Engineer: The target is a PilZ domain-containing protein from Nitrospirota: MRLRNSPRKYVRYSASIQTDHGAGDGTLFDLSATGCRMQSNAALTPGSYLALHFEVPQAESPLAVEVSVVRWHKDNQFGIEFLRYAEGVRERVSDLIEGRETPVRSNQPVQTEPALDPVAA

The starting minibinder is: QKRPRRFIYGMPAYLPLHVKNKKGEEKDITIIFLVAIIASEDVSEKELYRRLMALAKEARPVIMEFYKRRTGFIVKQLPTPKQNNKPRILREEN

The two are predicted to dock like this:
């Protein structure tokens, strides 16, 4: 259960998806701590489960969400909820949303308790 | 000297459920989902299987709760039958 409303960041990250119908590709346009909005030509329906790996610029490796689920579909966009994160990924997503993620920890190693990401897509 | 290649490995996972809908009708269903990880080509098949099985184990209660909340059905997990256990390369990570 979400503890509070989740801030959202507008993004343009390339993604690989894996479903029970095979592999596909997509683009993330919106990211929160618990989900994303993705555009894809893959055959996805609400309630479908998928693995998702998305590329964040300047990150050392893709961020892996090992299990997620399609919540909704409208046009060719899909609302995705993250169910199981790869090790450490939950924290990395949270850092991205709050603007703390850097290639090295030189800029802002410590942050106050920001409530929302000031940048939206 | 080259860095090890990395692959996305996966296998199907199963969540058999006994469900009772709001009309009181009961049936058995199986939710099928894919578990997938990124790992180096150096990781053994045995270790890949262990990681993927552990992931599936962690995912089942989450998927079941999500299903229960979306349907409103009464849900009971059934034993998972033995199935194809080999991890498969789904794609190479670029």
């Amino acid at each position: 259960m979400r503890l509070r409303n989740s801030p959202r960041k507008y993004v343009r990250y390339s993604a690989s998806i894996q479903t029970d119908h095979g592999a596909g590709d997509g683009t993330l346009f919106d990211l929160s701590a618990t989900g994303c909005r993705m555009q894809s030509n893959a055959a996805l329906t609400p309630g479908s489960y998928l693995a998702l790996h998305f590329e964040v610029p300047q990150a050392e490796s893709p961020l892996a969400v090992e299990v997620s689920v399609v919540r909704w579909h409208k046009d060719n966009q899909f609302g995705i909820e993250f169910l199981r994160y790869a090790e450490g990924v939950r924290e990395r997503v949270s850092d991205l949303i709050e603007g703390r993620e850097t290639p090295v920890r030189s800029n802002q190693p410590v942050q106050t308790e920001p409530a929302l990401d000031p940048v939206a897509a | 000297q080259k860095r090890p290649r990395r692959f996305i490995y996966g296998m199907p996972a199963y969540l058999p459920l006994h469900v009772k809908n709001k009309k009181g009708e009961e049936k058995d269903i199986t939710i099928i989902f894919l578990v997938a990880i990124i790992a180096s080509e150096d990781v053994s098949e045995k270790e890949l299987y262990r990681r993927l099985m552990a992931l599936a184990k962690e995912a089942r209660p989450v998927i079941m709760e999500f299903y229960k909340r979306r349907t409103g059905f009464i849900v009971k997990q059934l034993p998972t039958p033995k199935q194809n256990n080999k991890p498969r390369i789904l794609r190479e990570e670029n």

Analyst: All structures and effects on binding here are computed, not measured.

Engineer: Does Arg6Tyr in the binder enhance binding to the target?

Analyst: No, it reduces predicted binding. Arg6, on the binder's first strand, only grazes the target's Ser61, and the tyrosine variant cannot be placed reliably. So faint a contact doesn't explain the loss. The start remains the working design.

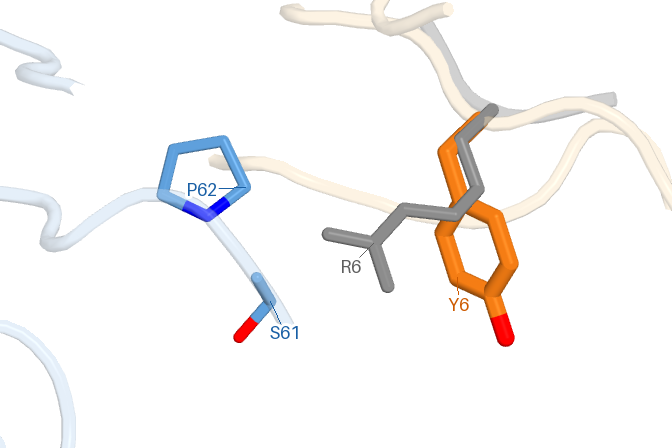
Arg6Tyr laid onto the earlier pose near target Ser61 and Pro62, with the old side chain gray, the new one orange and target residues blue. Each close-up shows one of several predicted models, with close polar atoms joined by dashes; the description keeps to bonds found in a majority of the models.

Engineer: Does Arg91Gln make it bind better?

Analyst: No, it is predicted to bind worse. Arg91, on the fourth strand, packs against and hydrogen-bonds to target Ser16, and forms a salt bridge with target Asp25. The variant has no dependable pose. Glutamine can hydrogen-bond but is uncharged, so losing the salt bridge is a plausible cause.

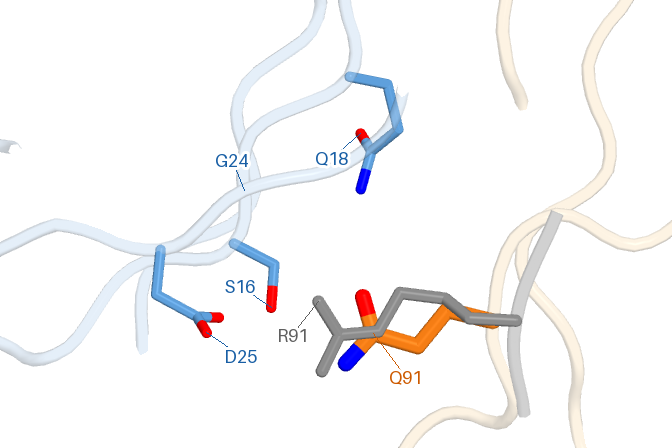
Arg91Gln laid onto the earlier pose, with target Ser16, Gln18, Gly24 and Asp25.

Engineer: Does Val62Phe favour binding or disfavour it?

Analyst: The prediction disfavours it. Val62, on the binder's first helix, rests against target Leu83, and with phenylalanine the binding arrangement becomes uncertain. Both are hydrophobic, so the ring may simply be too large for the space.

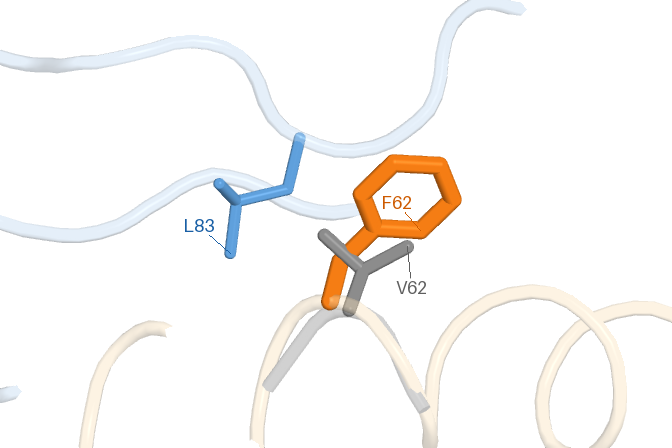
Val62Phe laid onto the earlier pose, beside target Leu83.

Engineer: Is Ala36Arg favourable or unfavourable?

Analyst: Unfavourable, as modelled. Ala36, on the second strand, lightly brushes the target's Gln18, Ala51 and Glu66. No convincing complex emerges with arginine. A long, charged side chain probably lacks room there, even with a glutamate nearby.

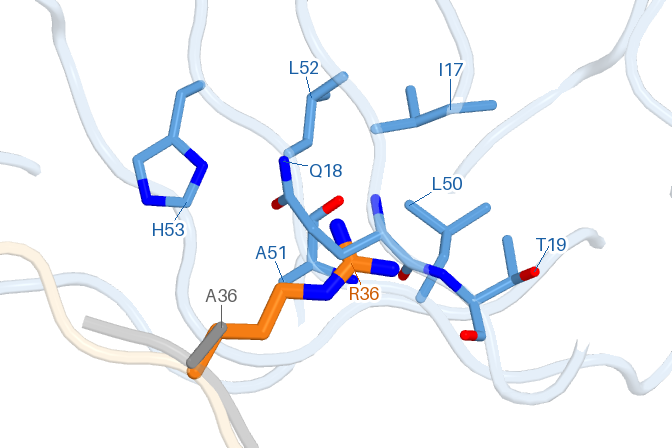
Ala36Arg laid onto the earlier pose, among target residues including Gln18, Ala51 and His53.

Engineer: What is the binding consequence of Ile63Arg?

Analyst: Reduced binding is predicted. Ile63, on the first helix, sits against target Tyr49 and Val67, while the variant's placement is unreliable. Pressing a charge onto this largely nonpolar patch would likely strip away its water with little compensation.

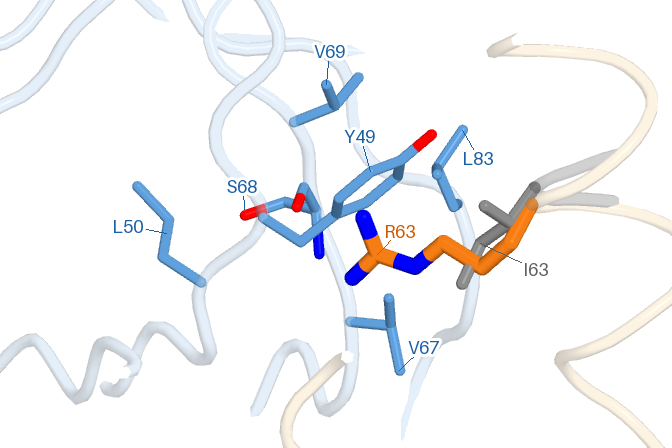
Ile63Arg laid onto the earlier pose, among target residues including Tyr49, Val67 and Leu83.

Engineer: Should I prioritize Ile8Thr when choosing binders to make?

Analyst: No, expected binding falls, so the start is still the working design. Ile8, on the first strand, leans on target His53. The threonine variant yields no trustworthy pose, perhaps because a smaller, more polar side chain covers the histidine ring less well.

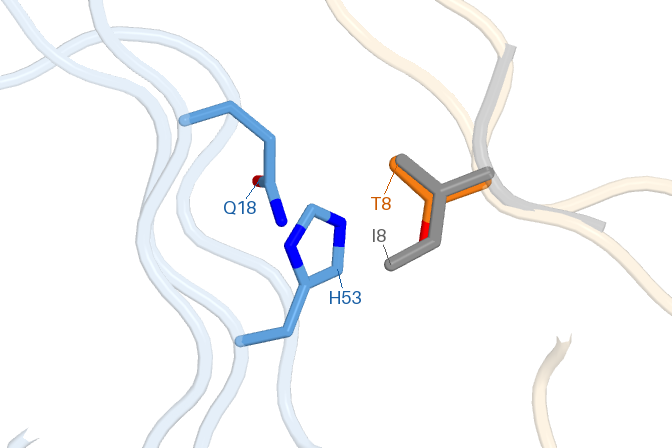
Ile8Thr laid onto the earlier pose, with target Gln18 and His53.

Engineer: Does Ile32Gly enhance binding?

Analyst: Yes, predicted binding improves greatly, and this becomes the working design. Position 32, on the second strand, only skims target Asp20 with either residue, so the changes lie elsewhere. Binder Leu34 now meets target Asp20, binder Ala36 packs against target Gln18, and binder Glu58 gains a salt bridge to target Arg84. Binder Phe33 and Leu55 lose their packing on target Tyr49 and Arg84, respectively. Glycine's small size and backbone freedom may let the binder settle differently.

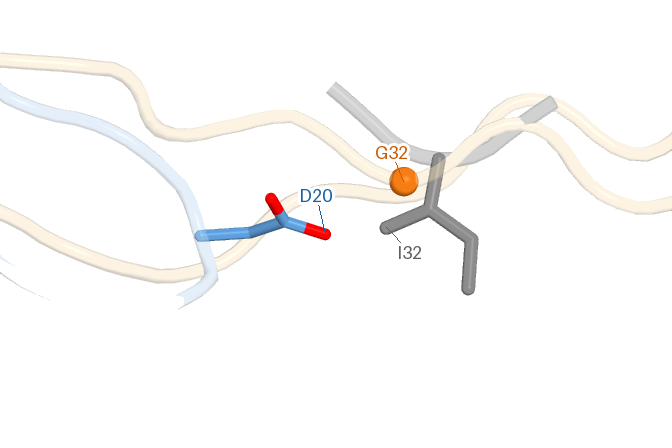
Ile32Gly beside target Asp20.

Engineer: Does Arg91Glu make that design bind better?

Analyst: No, it is computed to bind far worse, so arginine stays. Arg91 hydrogen-bonds to target Ser16 and pairs with target Asp25, and the variant cannot be positioned with confidence. Glutamine removed the charge, whereas glutamate reverses it, probably turning attraction to Asp25 into repulsion.

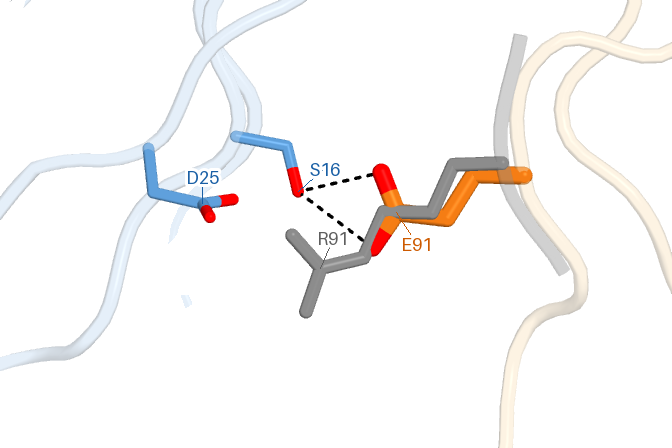
Arg91Glu with target Ser16 and Asp25.

Engineer: Does Phe66Asp favour binding or disfavour it?

Analyst: It favours predicted binding and joins the working design. Phe66, on the first helix, lies against the target's Tyr49, Val69, Arg71 and Leu83. Aspartate keeps the packing with Tyr49 and Leu83, adding a hydrogen bond to Tyr49 and a salt bridge with Arg71. Binder Arg70 also gains a hydrogen bond to target Tyr49, and binder Arg91 one to the backbone of target Gly24. The carboxylate seems to satisfy polar groups that the ring could only lean on.

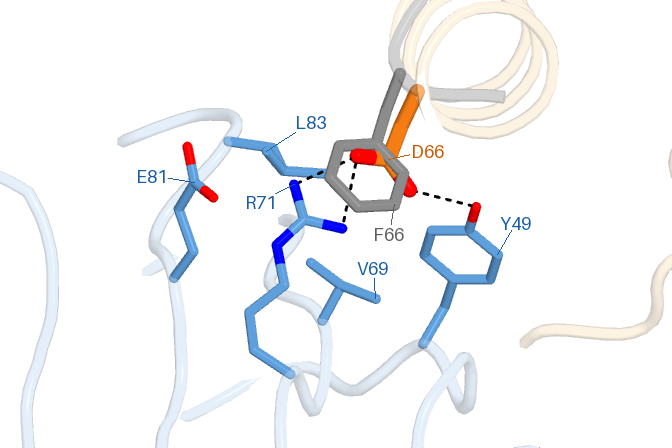
Phe66Asp with target Tyr49, Val69, Arg71, Glu81 and Leu83.

Engineer: Is Leu34Trp favourable or unfavourable?

Analyst: Neither; it looks neutral in the prediction and isn't kept. Leu34, on the second strand, contacts target Thr19 and Asp20, while tryptophan shifts to Gln18 and Thr19. Binder Ile8 loses its packing on target Gln18, and binder Arg91 its bond to target Gly24. The larger ring appears to trade contacts without net benefit.

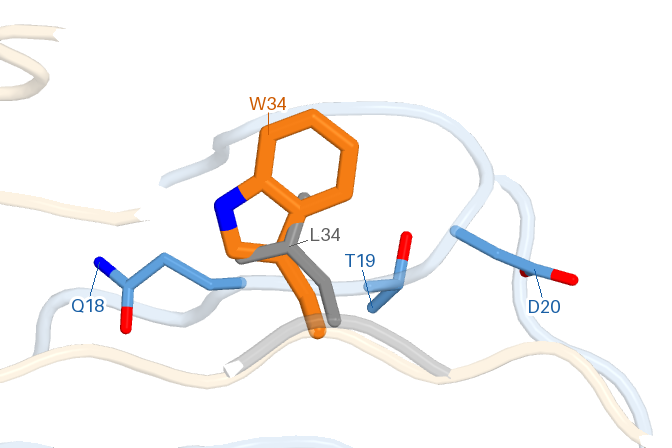
Leu34Trp with target Gln18, Thr19 and Asp20.

Engineer: Summarise the binding consequence of Leu34Gly.

Analyst: Enhanced binding is predicted, and the swap is carried forward. Leucine's packing on target Thr19 and Asp20 gives way to glancing contacts, but the binder's first strand engages more. Its Met11 backbone hydrogen-bonds to target Gln18, its Pro12 rests on target Asp20, and its Ile8 reaches target Pro62. Binder Ile8 and Ala36 stop packing on target Gln18, as does binder Glu58 on target Arg84. Since leucine and tryptophan fare alike, the gain may depend on clearing the side chain away so that neighbours can approach.

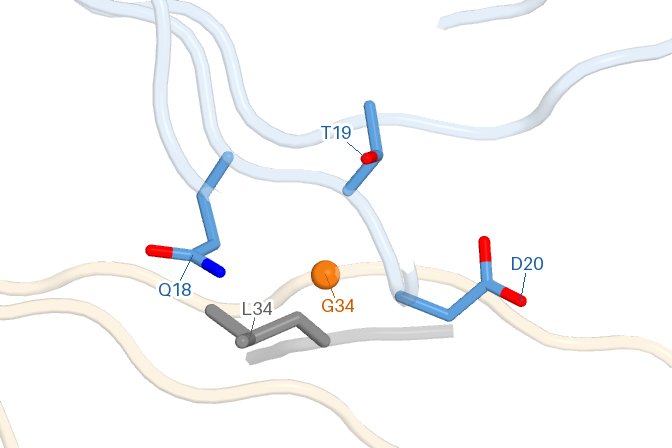
Leu34Gly with target Gln18, Thr19 and Asp20.

Engineer: Should I prioritize Glu93Val?

Analyst: No particular reason; modelled binding is about the same, and the working design stands. Glu93, in a loop at the binder's end, hydrogen-bonds to target Ser61 and packs against it and Pro62. Valine keeps only the Pro62 contact, and binder Arg91 loses a hydrogen bond to target Ser14. New hydrogen bonds from binder Arg6 to the target's Ser61 and Glu60 backbone may compensate.

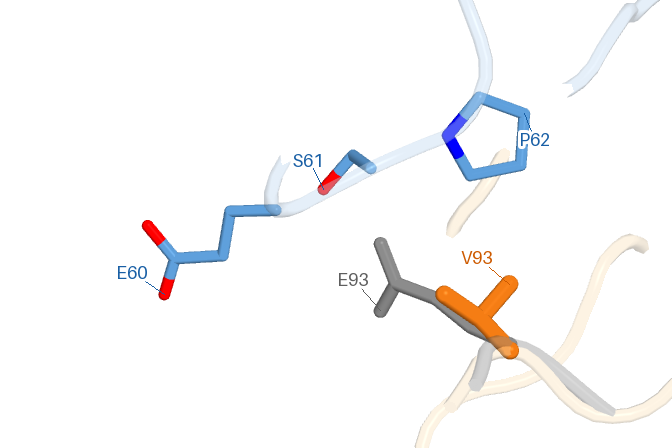
Glu93Val with target Glu60, Ser61 and Pro62.

Engineer: Does Glu93Asp enhance binding?

Analyst: No, predicted binding is essentially unaltered, so glutamate stays. The shorter acid still hydrogen-bonds to target Ser61 and touches target Pro62. Binder Arg6 gains a bond to that serine, while binder Val62 loses contact with target Val67. Position 93 looks tolerant, with all three residues reaching the proline.

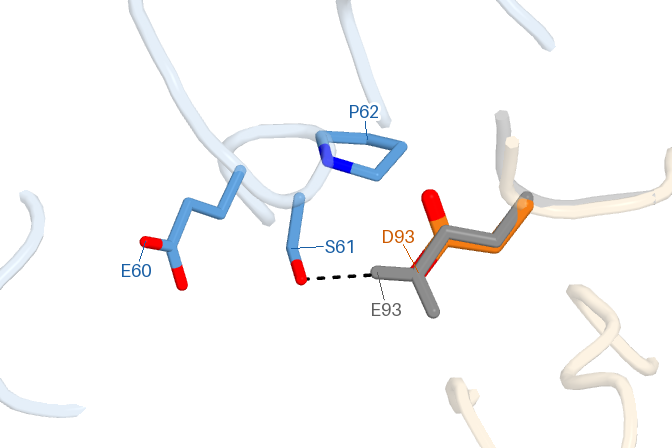
Glu93Asp with target Glu60, Ser61 and Pro62.

Engineer: Does Arg91Lys make it bind better?

Analyst: No, computed binding stays about the same, and the swap isn't adopted. In the working design, Arg91 hydrogen-bonds to the target's Ser14, Ser16 and Ala15 backbone, and forms salt bridges with its Asp25 and Glu55. Lysine retains only the Glu55 bridge. Set beside the losses with glutamine and glutamate in earlier designs, this suggests that positive charge matters more than the particular hydrogen bonds.

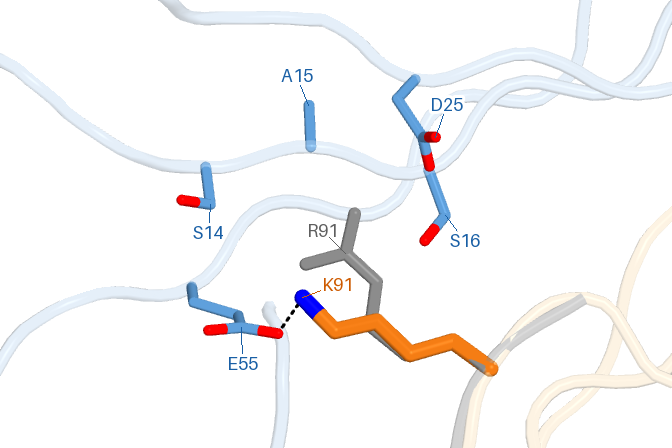
Arg91Lys with target Ser14, Ala15, Ser16, Asp25 and Glu55.

Engineer: Does Ile63Lys favour binding or disfavour it?

Analyst: The prediction strongly disfavours it, so isoleucine stays. Ile63 still nestles against target Tyr49 and Val67, and the lysine variant finds no credible pose. As with arginine here, the likely problem is a charged group on a surface suited to hydrophobic packing.

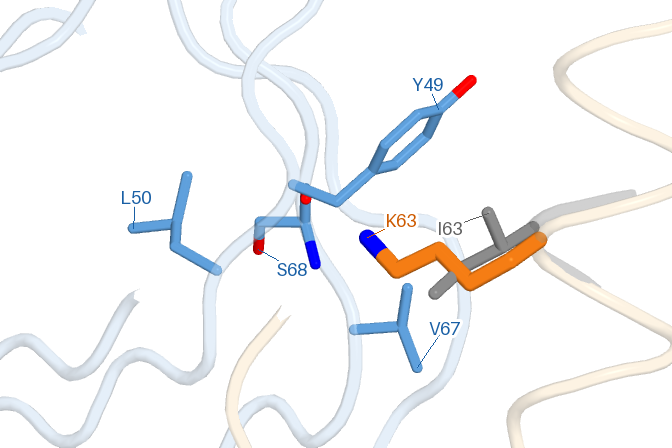
Ile63Lys laid onto the earlier pose, with target Tyr49, Leu50, Val67 and Ser68.

Engineer: Is Tyr14Glu favourable or unfavourable?

Analyst: Neither; it is predicted to be neutral and is left out. Tyr14, on the binder's first strand, hardly reaches target Asp20, and glutamate makes no lasting target contact. Binder Arg91 loses its hydrogen bond to target Ser14 at no evident cost. The swapped position appears peripheral.

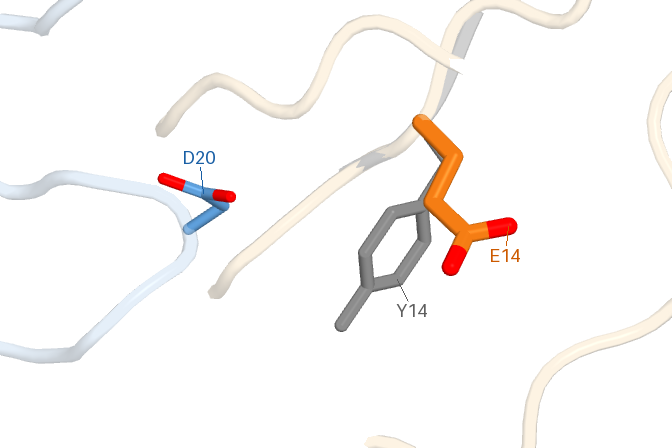
Tyr14Glu near target Asp20.

Engineer: Which design comes out best overall?

Analyst: Ile32Gly + Leu34Gly + Phe66Asp, which has a confidently modelled interface and is predicted to bind far better than the start: QKRPRRFIYGMPAYLPLHVKNKKGEEKDITIGFGVAIIASEDVSEKELYRRLMALAKEARPVIMEDYKRRTGFIVKQLPTPKQNNKPRILREEN

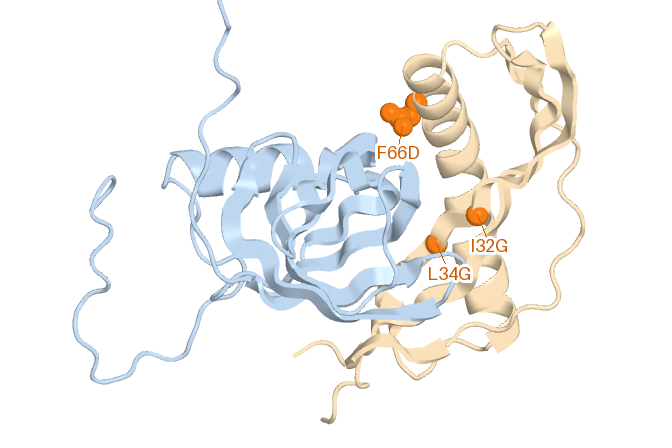
The whole final complex, with the target pale blue, the binder pale orange and the side chains that differ from the start as orange spheres.

Engineer: What does this target want from a binder?

Analyst: On the binder's helix, the predictions favour hydrophobic Ile63 against target Tyr49 and Val67, compact Val62 against target Leu83, and Asp66 pairing with target Tyr49 and Arg71. Binder Glu58 adds a salt bridge to target Arg84, though no swap tests it.

On the strands, they favour glycine at binder positions 32 and 34, probably to allow a close approach. In the final complex, the backbones of binder Met11 and Phe33 hydrogen-bond to target Gln18 and Asp20, respectively. They also favour the binder's small Ala36 and nonpolar Ile8 against target His53, and arginine or lysine at binder position 91, near the target's acidic Asp25 and Glu55. Binder positions 14 and 93 tolerate the swaps tried.

The binder changes they count against are a positive charge at 63, a neutral or acidic residue at 91, bulky replacements at 36 or 62, threonine at 8 and, for unclear reasons, tyrosine at 6.